Side-chain replacements in a minibinder against cytidine deaminase

The target was cytidine deaminase from Gammaproteobacteria.

Target sequence: MTDLQALVDELLPVARAASERAWSPFSGVQVGAVVRGPDGAHYAGCNVESASYGLTQCAERNALAAAVAAGAAVGKMDRMLIFAKGFDHISPCGACRQVISELMSEFAVIIACSDEHPPRAWTVGELFPEPFRLT

Starting minibinder sequence: NERRKLFERVLEKILDRMEEFFEENDNAKTEEEKRAFSILKLYMEVKVAMRLEKLFRETDEDDEEVLLELATGIREEEEENLPEYYERILEHYR

The predicted pose of the binder on its target:
């Protein structure tokens, strides 16, 4: 079993369970995400939609917020898995890519999964090579 | 289809070579070093896979031996970065 498959086996159940709690009355899209901290702890989130387009909270950002709120070290989270029910083309949107680049290691790996297609992976550094930085 | 199967065969061979490389060079002893090595290994495998996928999109080449040679070049180029990346990961997680 490859290291990628072992990571999927570890994280997918957590992300799938989170996706089942998604609140998506407008799109119907259910997404769950899990981020792993440097100590191996899992922090999950799901998408929470708003009728106001800019206020929708994606699963990725909710998972990262949960990790930070629980005391996970910023910049040291190294793995994330995103699960979208029924979708086969899930990659983080631009806003999520920005937050991922701010809160996760540049050497982190992001995995996207769905019920219908095999996992796809990216490195964070290659996903968003020139993020916005204030310093 | 046949293009996808070709990609998968080339990728498998390159990833198998990388696995051998990492096994031969696993000198990690502390938990910090083991974590850094694990992070580095998966990061490099994913990065090489991403670059190989890009190569397959950008070329019409269909000769497996030629593609394997090109993929080997990608692997070797990324392996040149390993000492620097390992040091950066160790420092980052210290």
């Amino acid at each position: 079993m490859t290291d990628l498959q072992a990571l999927v086996d570890e994280l997918l159940p957590v992300a799938r369970a989170a996706s089942e709690r998604a609140w998506s009355p407008f799109s119907g899209v259910q997404v769950g995400a899990v981020v792993r901290g440097p100590d191996g702890a899992h922090y999950a989130g799901c998408n929470v939609e708003s009728a106001s387009y800019g206020l929708t909270q994606c699963a990725e950002r909710n998972a990262l917020a949960a990790a930070v709120a629980a005391g996970a070290a910023v910049g040291k989270m190294d793995r994330m898995l995103i699960f979208a029910k029924g979708f086969d083309h899930i990659s983080p949107c631009g806003a999520c890519r920005q937050v991922i680049s701010e809160l996760m290691s540049e050497f982190a790996v992001i995995i996207a999964c769905s019920d219908e297609h095999p996992p796809r992976a990216w490195t964070v550094g290659e996903l968003f090579p020139e993020p916005f930085r204030l310093t | 289809n046949e293009r996808r199967k070709l990609f998968e065969r080339v990728l498998e061979k390159i990833l198998d070579r990388m696995e051998e490389f990492f096994e031969e060079n696993d000198n990690a002893k502390t938990e910090e070093e083991k974590r850094a090595f694990s992070i580095l290994k998966l990061y490099m495998e994913v990065k090489v896979a991403m670059r190989l996928e890009k190569l397959f999109r950008e070329t019409d080449e269909d000769d497996e031996e030629v593609l394997l040679e090109l993929a080997t070049g990608i692997r070797e180029e990324e392996e040149e970065n390993l000492p620097e990346y390992y040091e950066r990961i160790l420092e980052h997680y210290r």

All structures and binding effects described here were inferred by computation, and none was observed experimentally.

The first variant carried V46A, in helix 2 of the binder. On this prediction, the replacement would make binding stronger. Valine had packed against target V109, A121, W122 and T123, whereas alanine reached only V109. Elsewhere, binder R4 met target P118, L15 met target T2 and S38 gained a hydrogen bond to target R79, although Y85 left target F107. The smaller side chain may have let the helix settle against the target strands. This variant became the incumbent, the design against which the next was compared.

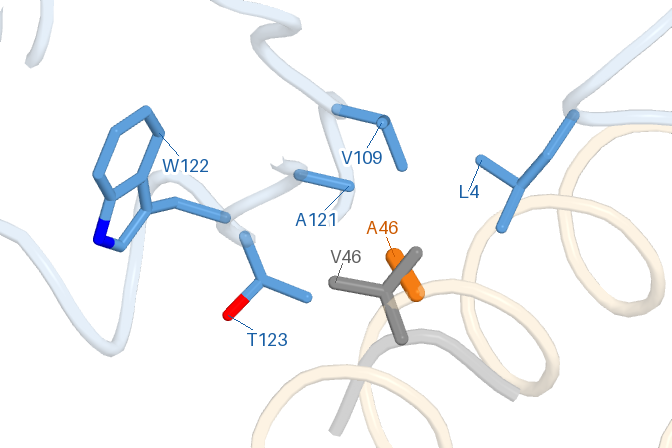
V46A near target V109, A121, W122 and T123, with the old side chain in gray, the new one in orange and target residues in blue. Each close-up shows one of several predicted models, with close polar atoms joined by dashes; the text follows the consensus of the predictions, so the two can differ.

The sequence containing K41Y/H92Y was predicted to bind the target far more loosely. In binder helix 2, Y41 still packed against target D3 but could not form the lysine's salt bridge. In helix 3, Y92 kept the hydrogen bond to the backbone of target G75 and added packing against S105 and F107. Binder I39 also lost target D78, and Y93 its backbone bond to target K76. The missing charge pair was a plausible cause, but the two effects could not be separated here.

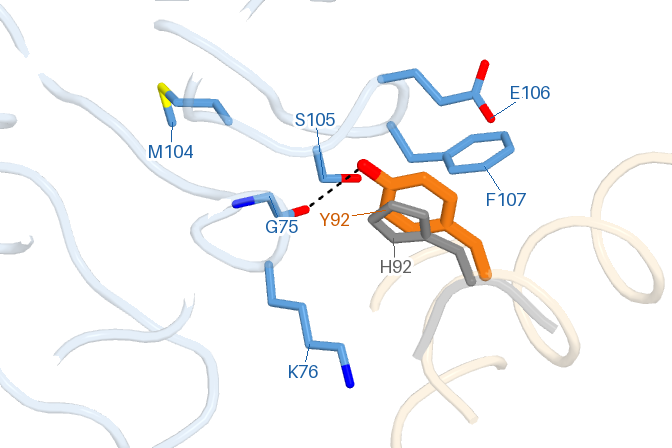
H92Y beside target G75, K76, S105 and F107.

The R57Y variant was modelled as binding the target about as well as the incumbent. Binder R57, in helix 2, had lain near the like charge of target R120, and the tyrosine made no lasting contact with the target. Removing the apparent repulsion brought no clear benefit, which suggested that it had cost little. R57 was retained.

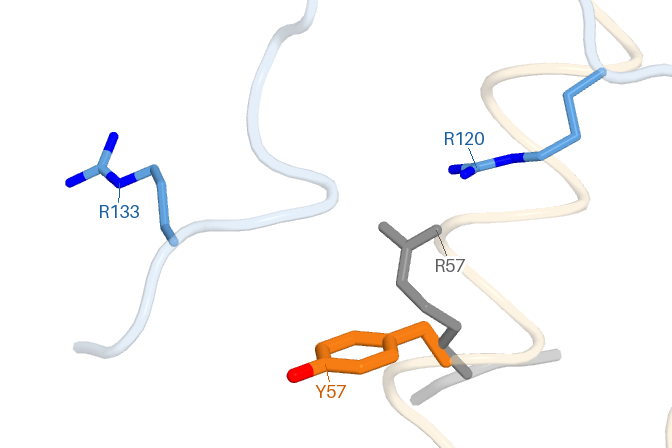
R57Y with target R120 and R133.

By the model's reckoning, the L15E/E45K variant was a much weaker binder than the incumbent. No reliable bound arrangement was found. Binder L15, in helix 1, had rested against target T2. Binder E45, in helix 2, had packed against target T2, D3 and L4 and hydrogen-bonded to the backbone of D3 and L4. Although lysine might seem a better neighbor for D3, it cannot accept hydrogen bonds from backbone amides as a carboxylate can. That loss, or the new charge at position 15, may have been responsible.

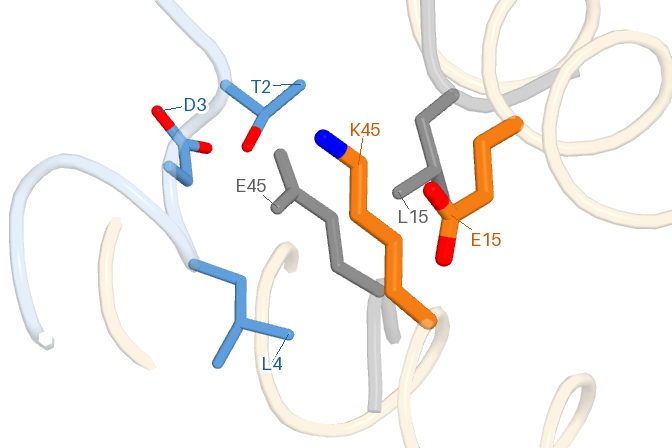
L15E and E45K beside target T2, D3 and L4.

Replacing K41 alone, as K41F, was predicted to make binding much weaker. The phenylalanine packed against target D3, but the salt bridge was gone, and the accompanying loss of a like-charge approach between binder E19 and D3 did not compensate. With both aromatic residues tried here, packing without charge appeared to be a poor match for the aspartate. The result also suggested that K41Y could have accounted for the earlier decline.

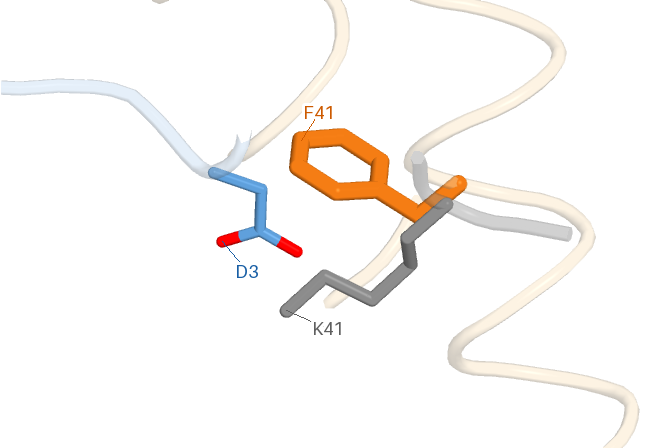
K41F next to target D3.

The sequence containing L42Y/R94E bound the target far more loosely in the prediction. Binder L42, in helix 2, had packed against target D3, L4, L7, R79 and V109; the tyrosine lost the hydrophobic L4 and V109. Binder E45 also stopped packing against target T2. Position 94, at the binder's C-terminus, only grazed target K76 with either charge. The contacts therefore pointed toward position 42, although this pair did not isolate it.

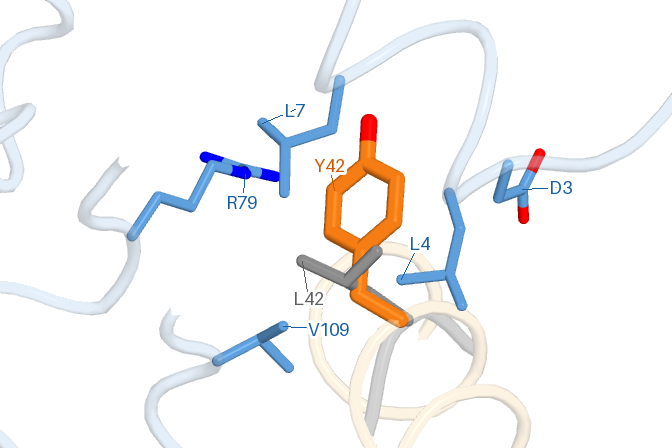
L42Y among target D3, L4, L7, R79 and V109.

The E8Y variant was predicted to bind the target better. The glutamate, in binder helix 1, had scarcely reached target P118, while the tyrosine packed against it and hydrogen-bonded to the backbone of P119. Aromatic rings pack well against proline, and the hydroxyl offers a partner to exposed backbone, which probably suited this loop. Binder R4 also gained contact with target H117, and R35 with target P38. E8Y joined V46A in the incumbent.

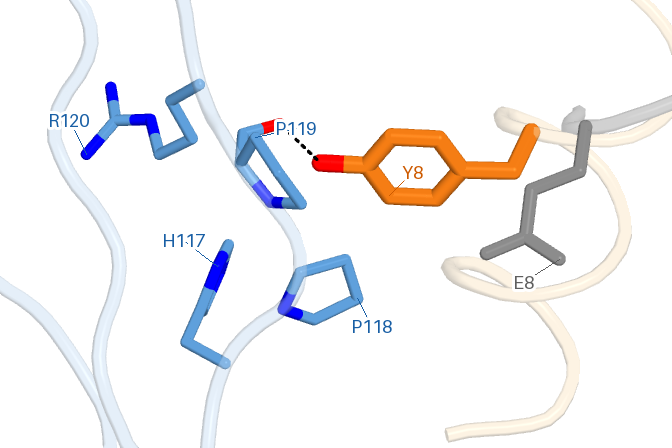
E8Y at the target loop containing H117, P118 and P119.

The model rated the E19Y/E45F variant a much weaker binder than the incumbent and could not place it reliably on the target. Binder E19, in helix 1, had hydrogen-bonded to the backbone of target T2, and E45 to that of D3 and L4. Phenylalanine cannot form such bonds. A second large decline involving E45 was consistent with a need for its carboxylate, but the tyrosine at position 19 could also have contributed.

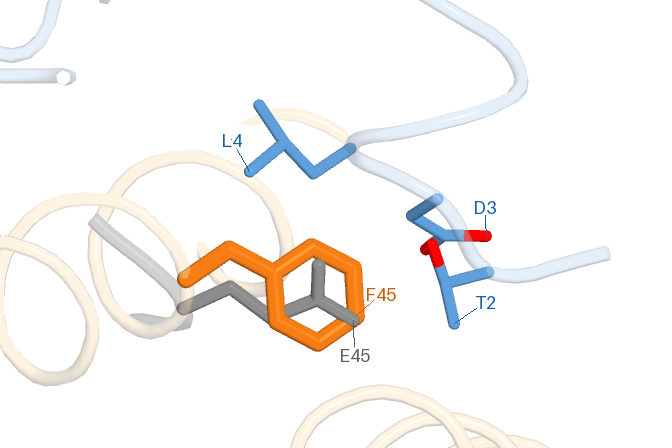
E45F beside target T2, D3 and L4.

On this prediction, R4E/A46F would make binding much weaker. The complex had no dependable geometry. Binder R4, in helix 1, had formed a salt bridge with target D88 and packed against H117 and P118, so glutamate would have brought a like charge toward D88. Phenylalanine at position 46 added a large ring where a methyl group had met target V109. Either repulsion or crowding could have explained the result.

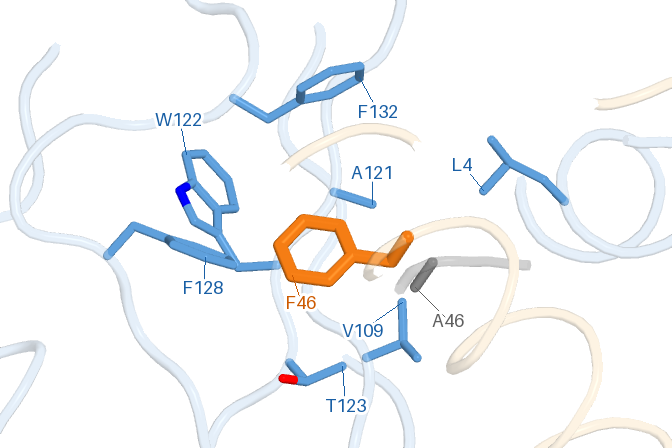
A46F facing target V109, A121, W122 and T123.

The sequence containing E19V/K47R was computed to bind the target more tightly. Binder V19 exchanged the glutamate's backbone hydrogen bond for packing against target T2, which binder L15 ceased to pack against. In helix 2, R47 preserved the lysine's salt bridge with target E126. Less negative charge near the target's N-terminus may have helped, as may arginine's broader charged group, but neither replacement could be credited alone. Both were carried into the incumbent.

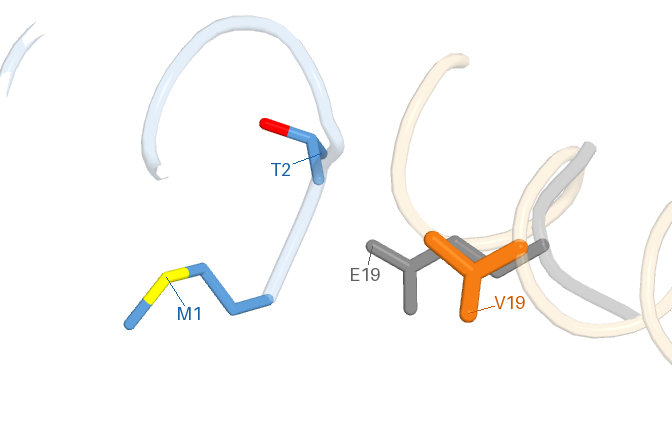
E19V near target M1 and T2.

The R88M variant was expected to bind the target about as well as the incumbent. In binder helix 3, methionine kept the packing against target F107 but gave up the salt bridge to E106. That charge pair thus seemed dispensable, perhaps because solvent screened it or because methionine's packing made up the difference. The replacement was not adopted.

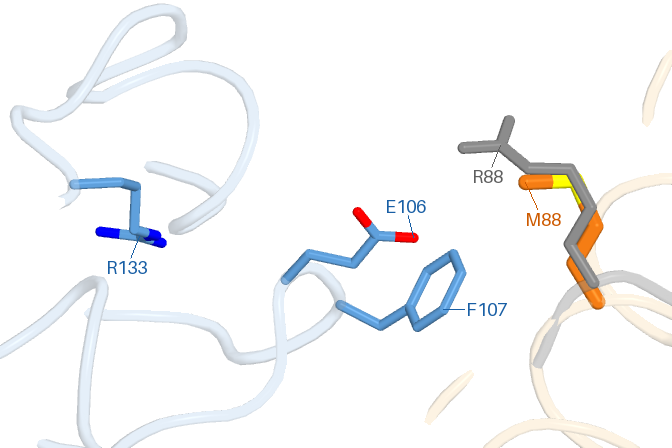
R88M with target E106 and F107.

By the model's reckoning, the L42I/E53M variant was a far weaker binder than the incumbent. Isoleucine, which branches closer to the backbone than leucine, kept most contacts at binder position 42 but lost target L4. Further along helix 2, M53 packed against target R120 in place of the glutamate's salt bridge. Binder R4 also lost target P118, and H92 lost target S105. Both shape and charge pairing had changed, and their shares in the decline remained unknown.

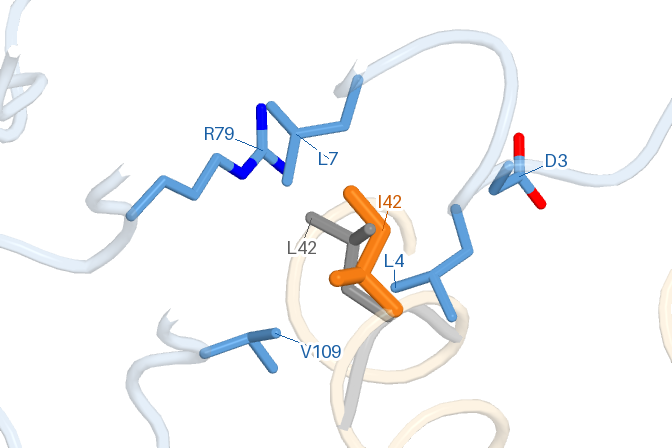
L42I among target D3, L4, L7, R79 and V109.

The single replacement A46W was predicted to make binding much weaker. No trustworthy bound structure emerged, so the tryptophan's contacts could not be described. Since binder A46 already touched target V109, the likeliest explanation was that the indole ring did not fit between helix 2 and the target strands, in keeping with the variant that carried phenylalanine there.

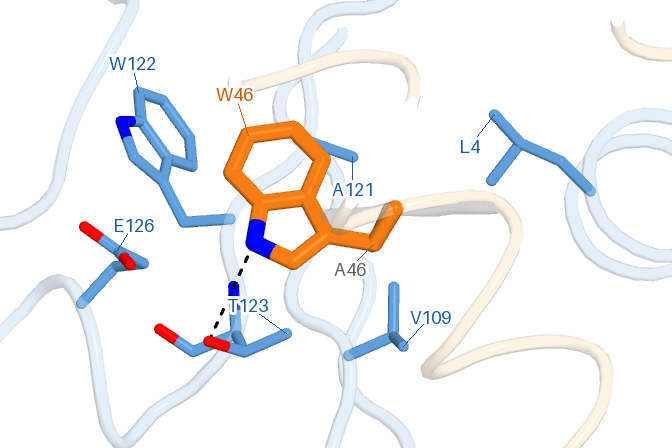
A46W facing target V109, A121, W122 and T123.

The sequence containing A46V, which restored the starting residue, bound the target far more loosely in the model. Valine regained target A121, W122 and T123, but binder R4 lost target P118, E45 lost its packing on target L4, and Y93 lost its bond to the backbone of target K76. Even modest added bulk apparently shifted the binder, so that richer local packing came at the expense of contacts on all three helices.

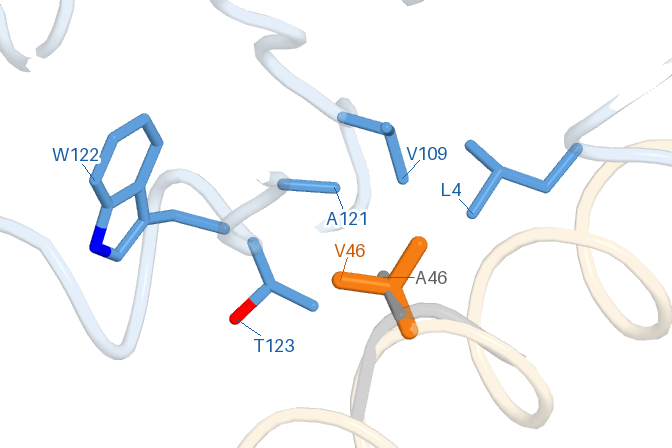
A46V with target V109, A121, W122 and T123.

The Y43R variant was predicted to bind the target much worse. Its position on the target was left uncertain. Binder Y43, in helix 2, had packed against target F107 and T123. A flexible, charged arginine was probably a poor substitute for the aromatic ring on this patch, even with acidic target residues nearby.

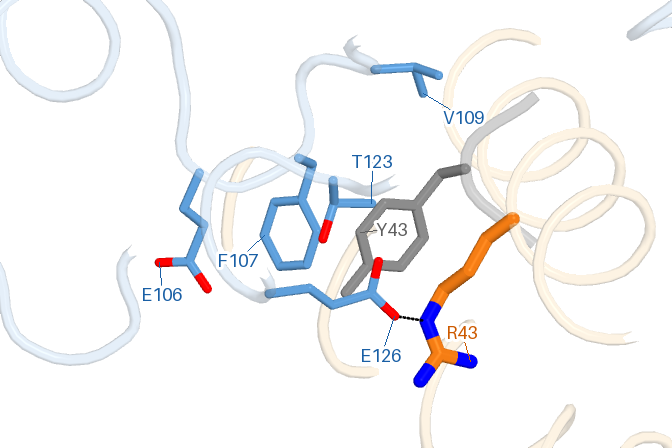
Y43R near target E106, F107, T123 and E126.

Tested alone, the L42Y variant was, in the model's estimate, a much weaker binder than the incumbent. The tyrosine kept target V109 this time and formed hydrogen bonds with D78 and R79, but again lost L4, while binder H92 stopped packing against target S105. The new polar bonds evidently did not make up for leucine's fit, and no change at position 94 was needed for a large decline.

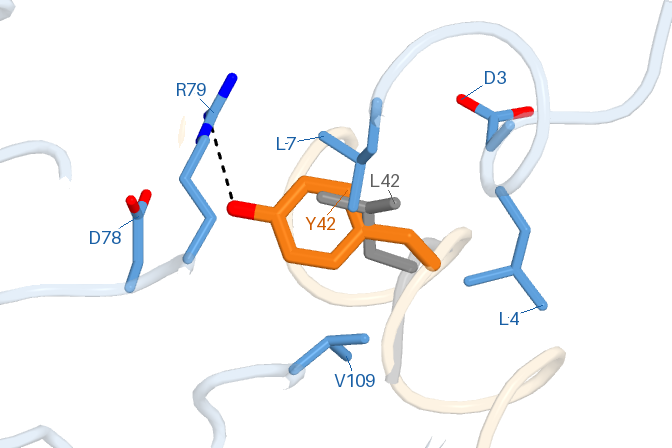
L42Y with target L4, D78, R79 and V109.

On this prediction, L15S/D16N would make binding much weaker. Both positions, in binder helix 1, had only brushed the target's N-terminus; S15 still grazed target T2, and N16 made no steady contact. These small local changes did not explain the outcome. Farther away, binder R4 lost target P118, and Y8 and H92 lost backbone bonds to target P119 and K76, respectively. Serine and asparagine favor helices poorly, and losing leucine may have loosened the binder's own packing.

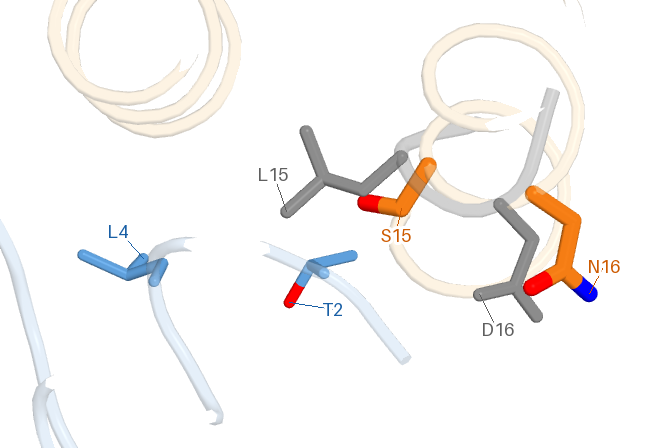
L15S and D16N near target T2 and L4.

The sequence containing R4M/L42V was predicted to bind the target more loosely. Binder M4 kept the packing against target H117 and P118 but lost the salt bridge to D88. The shorter V42 reached target D3 and V109 but no longer L4, L7 or R79. Either loss could have mattered. The decline was milder than with the other replacements of L42, for reasons the contacts did not reveal.

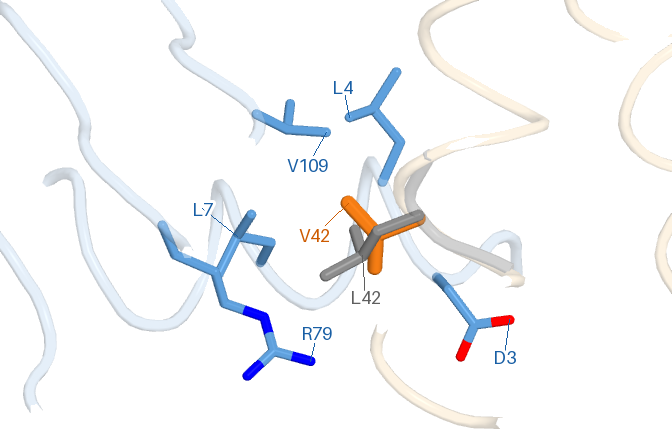
L42V among target D3, L4, L7, R79 and V109.

The I39V variant was modelled as binding the target about as well as the incumbent. In binder helix 2, valine packed against target D78 as isoleucine had, and binder Y93 gained packing and a hydrogen bond with that same aspartate. The extra carbon of isoleucine appeared to matter little, and I39 was retained.

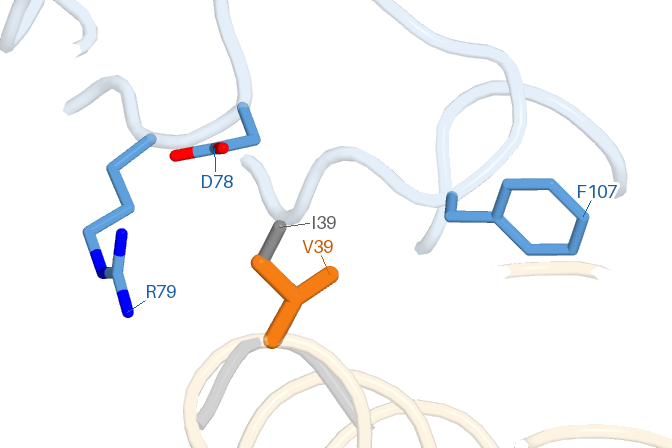
I39V near target D78, R79 and F107.

The best design overall carried E8Y/E19V/V46A/K47R. It was predicted to bind far better than the starting minibinder, and its interface was modelled with confidence.

Final sequence: NERRKLFYRVLEKILDRMVEFFEENDNAKTEEEKRAFSILKLYMEARVAMRLEKLFRETDEDDEEVLLELATGIREEEEENLPEYYERILEHYR

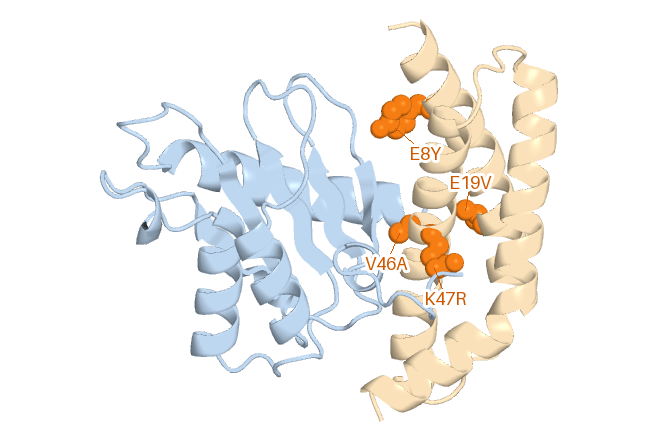
The final complex, with the target in pale blue, the binder in pale orange and the side chains that differ from the start as orange spheres.

For this target, the predictions favored a closely fitted binder helix 2. They preferred a small alanine at position 46 against target V109, an aromatic residue at 43 against target F107 and T123, and leucine at 42, the only residue tried there that reached target L4. At target D3 they favored a positive charge at binder position 41. They were also consistent with keeping E45 for the backbone of target D3 and L4, despite the nearby like charge, although E45 was never replaced alone.

On helix 1, the predictions favored tyrosine at position 8 for the target's P118 and P119. V19 against target T2 and R47, on helix 2, against target E126 were supported as a pair. Keeping binder L15, D16 and H92, and the salt bridges from R4 to target D88 and from E53 to target R120, had support only from double replacements. Binder positions 39, 57 and 88 tolerated the changes tried. The predictions argued against bulk at position 46, tyrosine or a β-branched residue at 42, arginine at 43 and an uncharged ring at 41, even where a replacement added contacts of its own.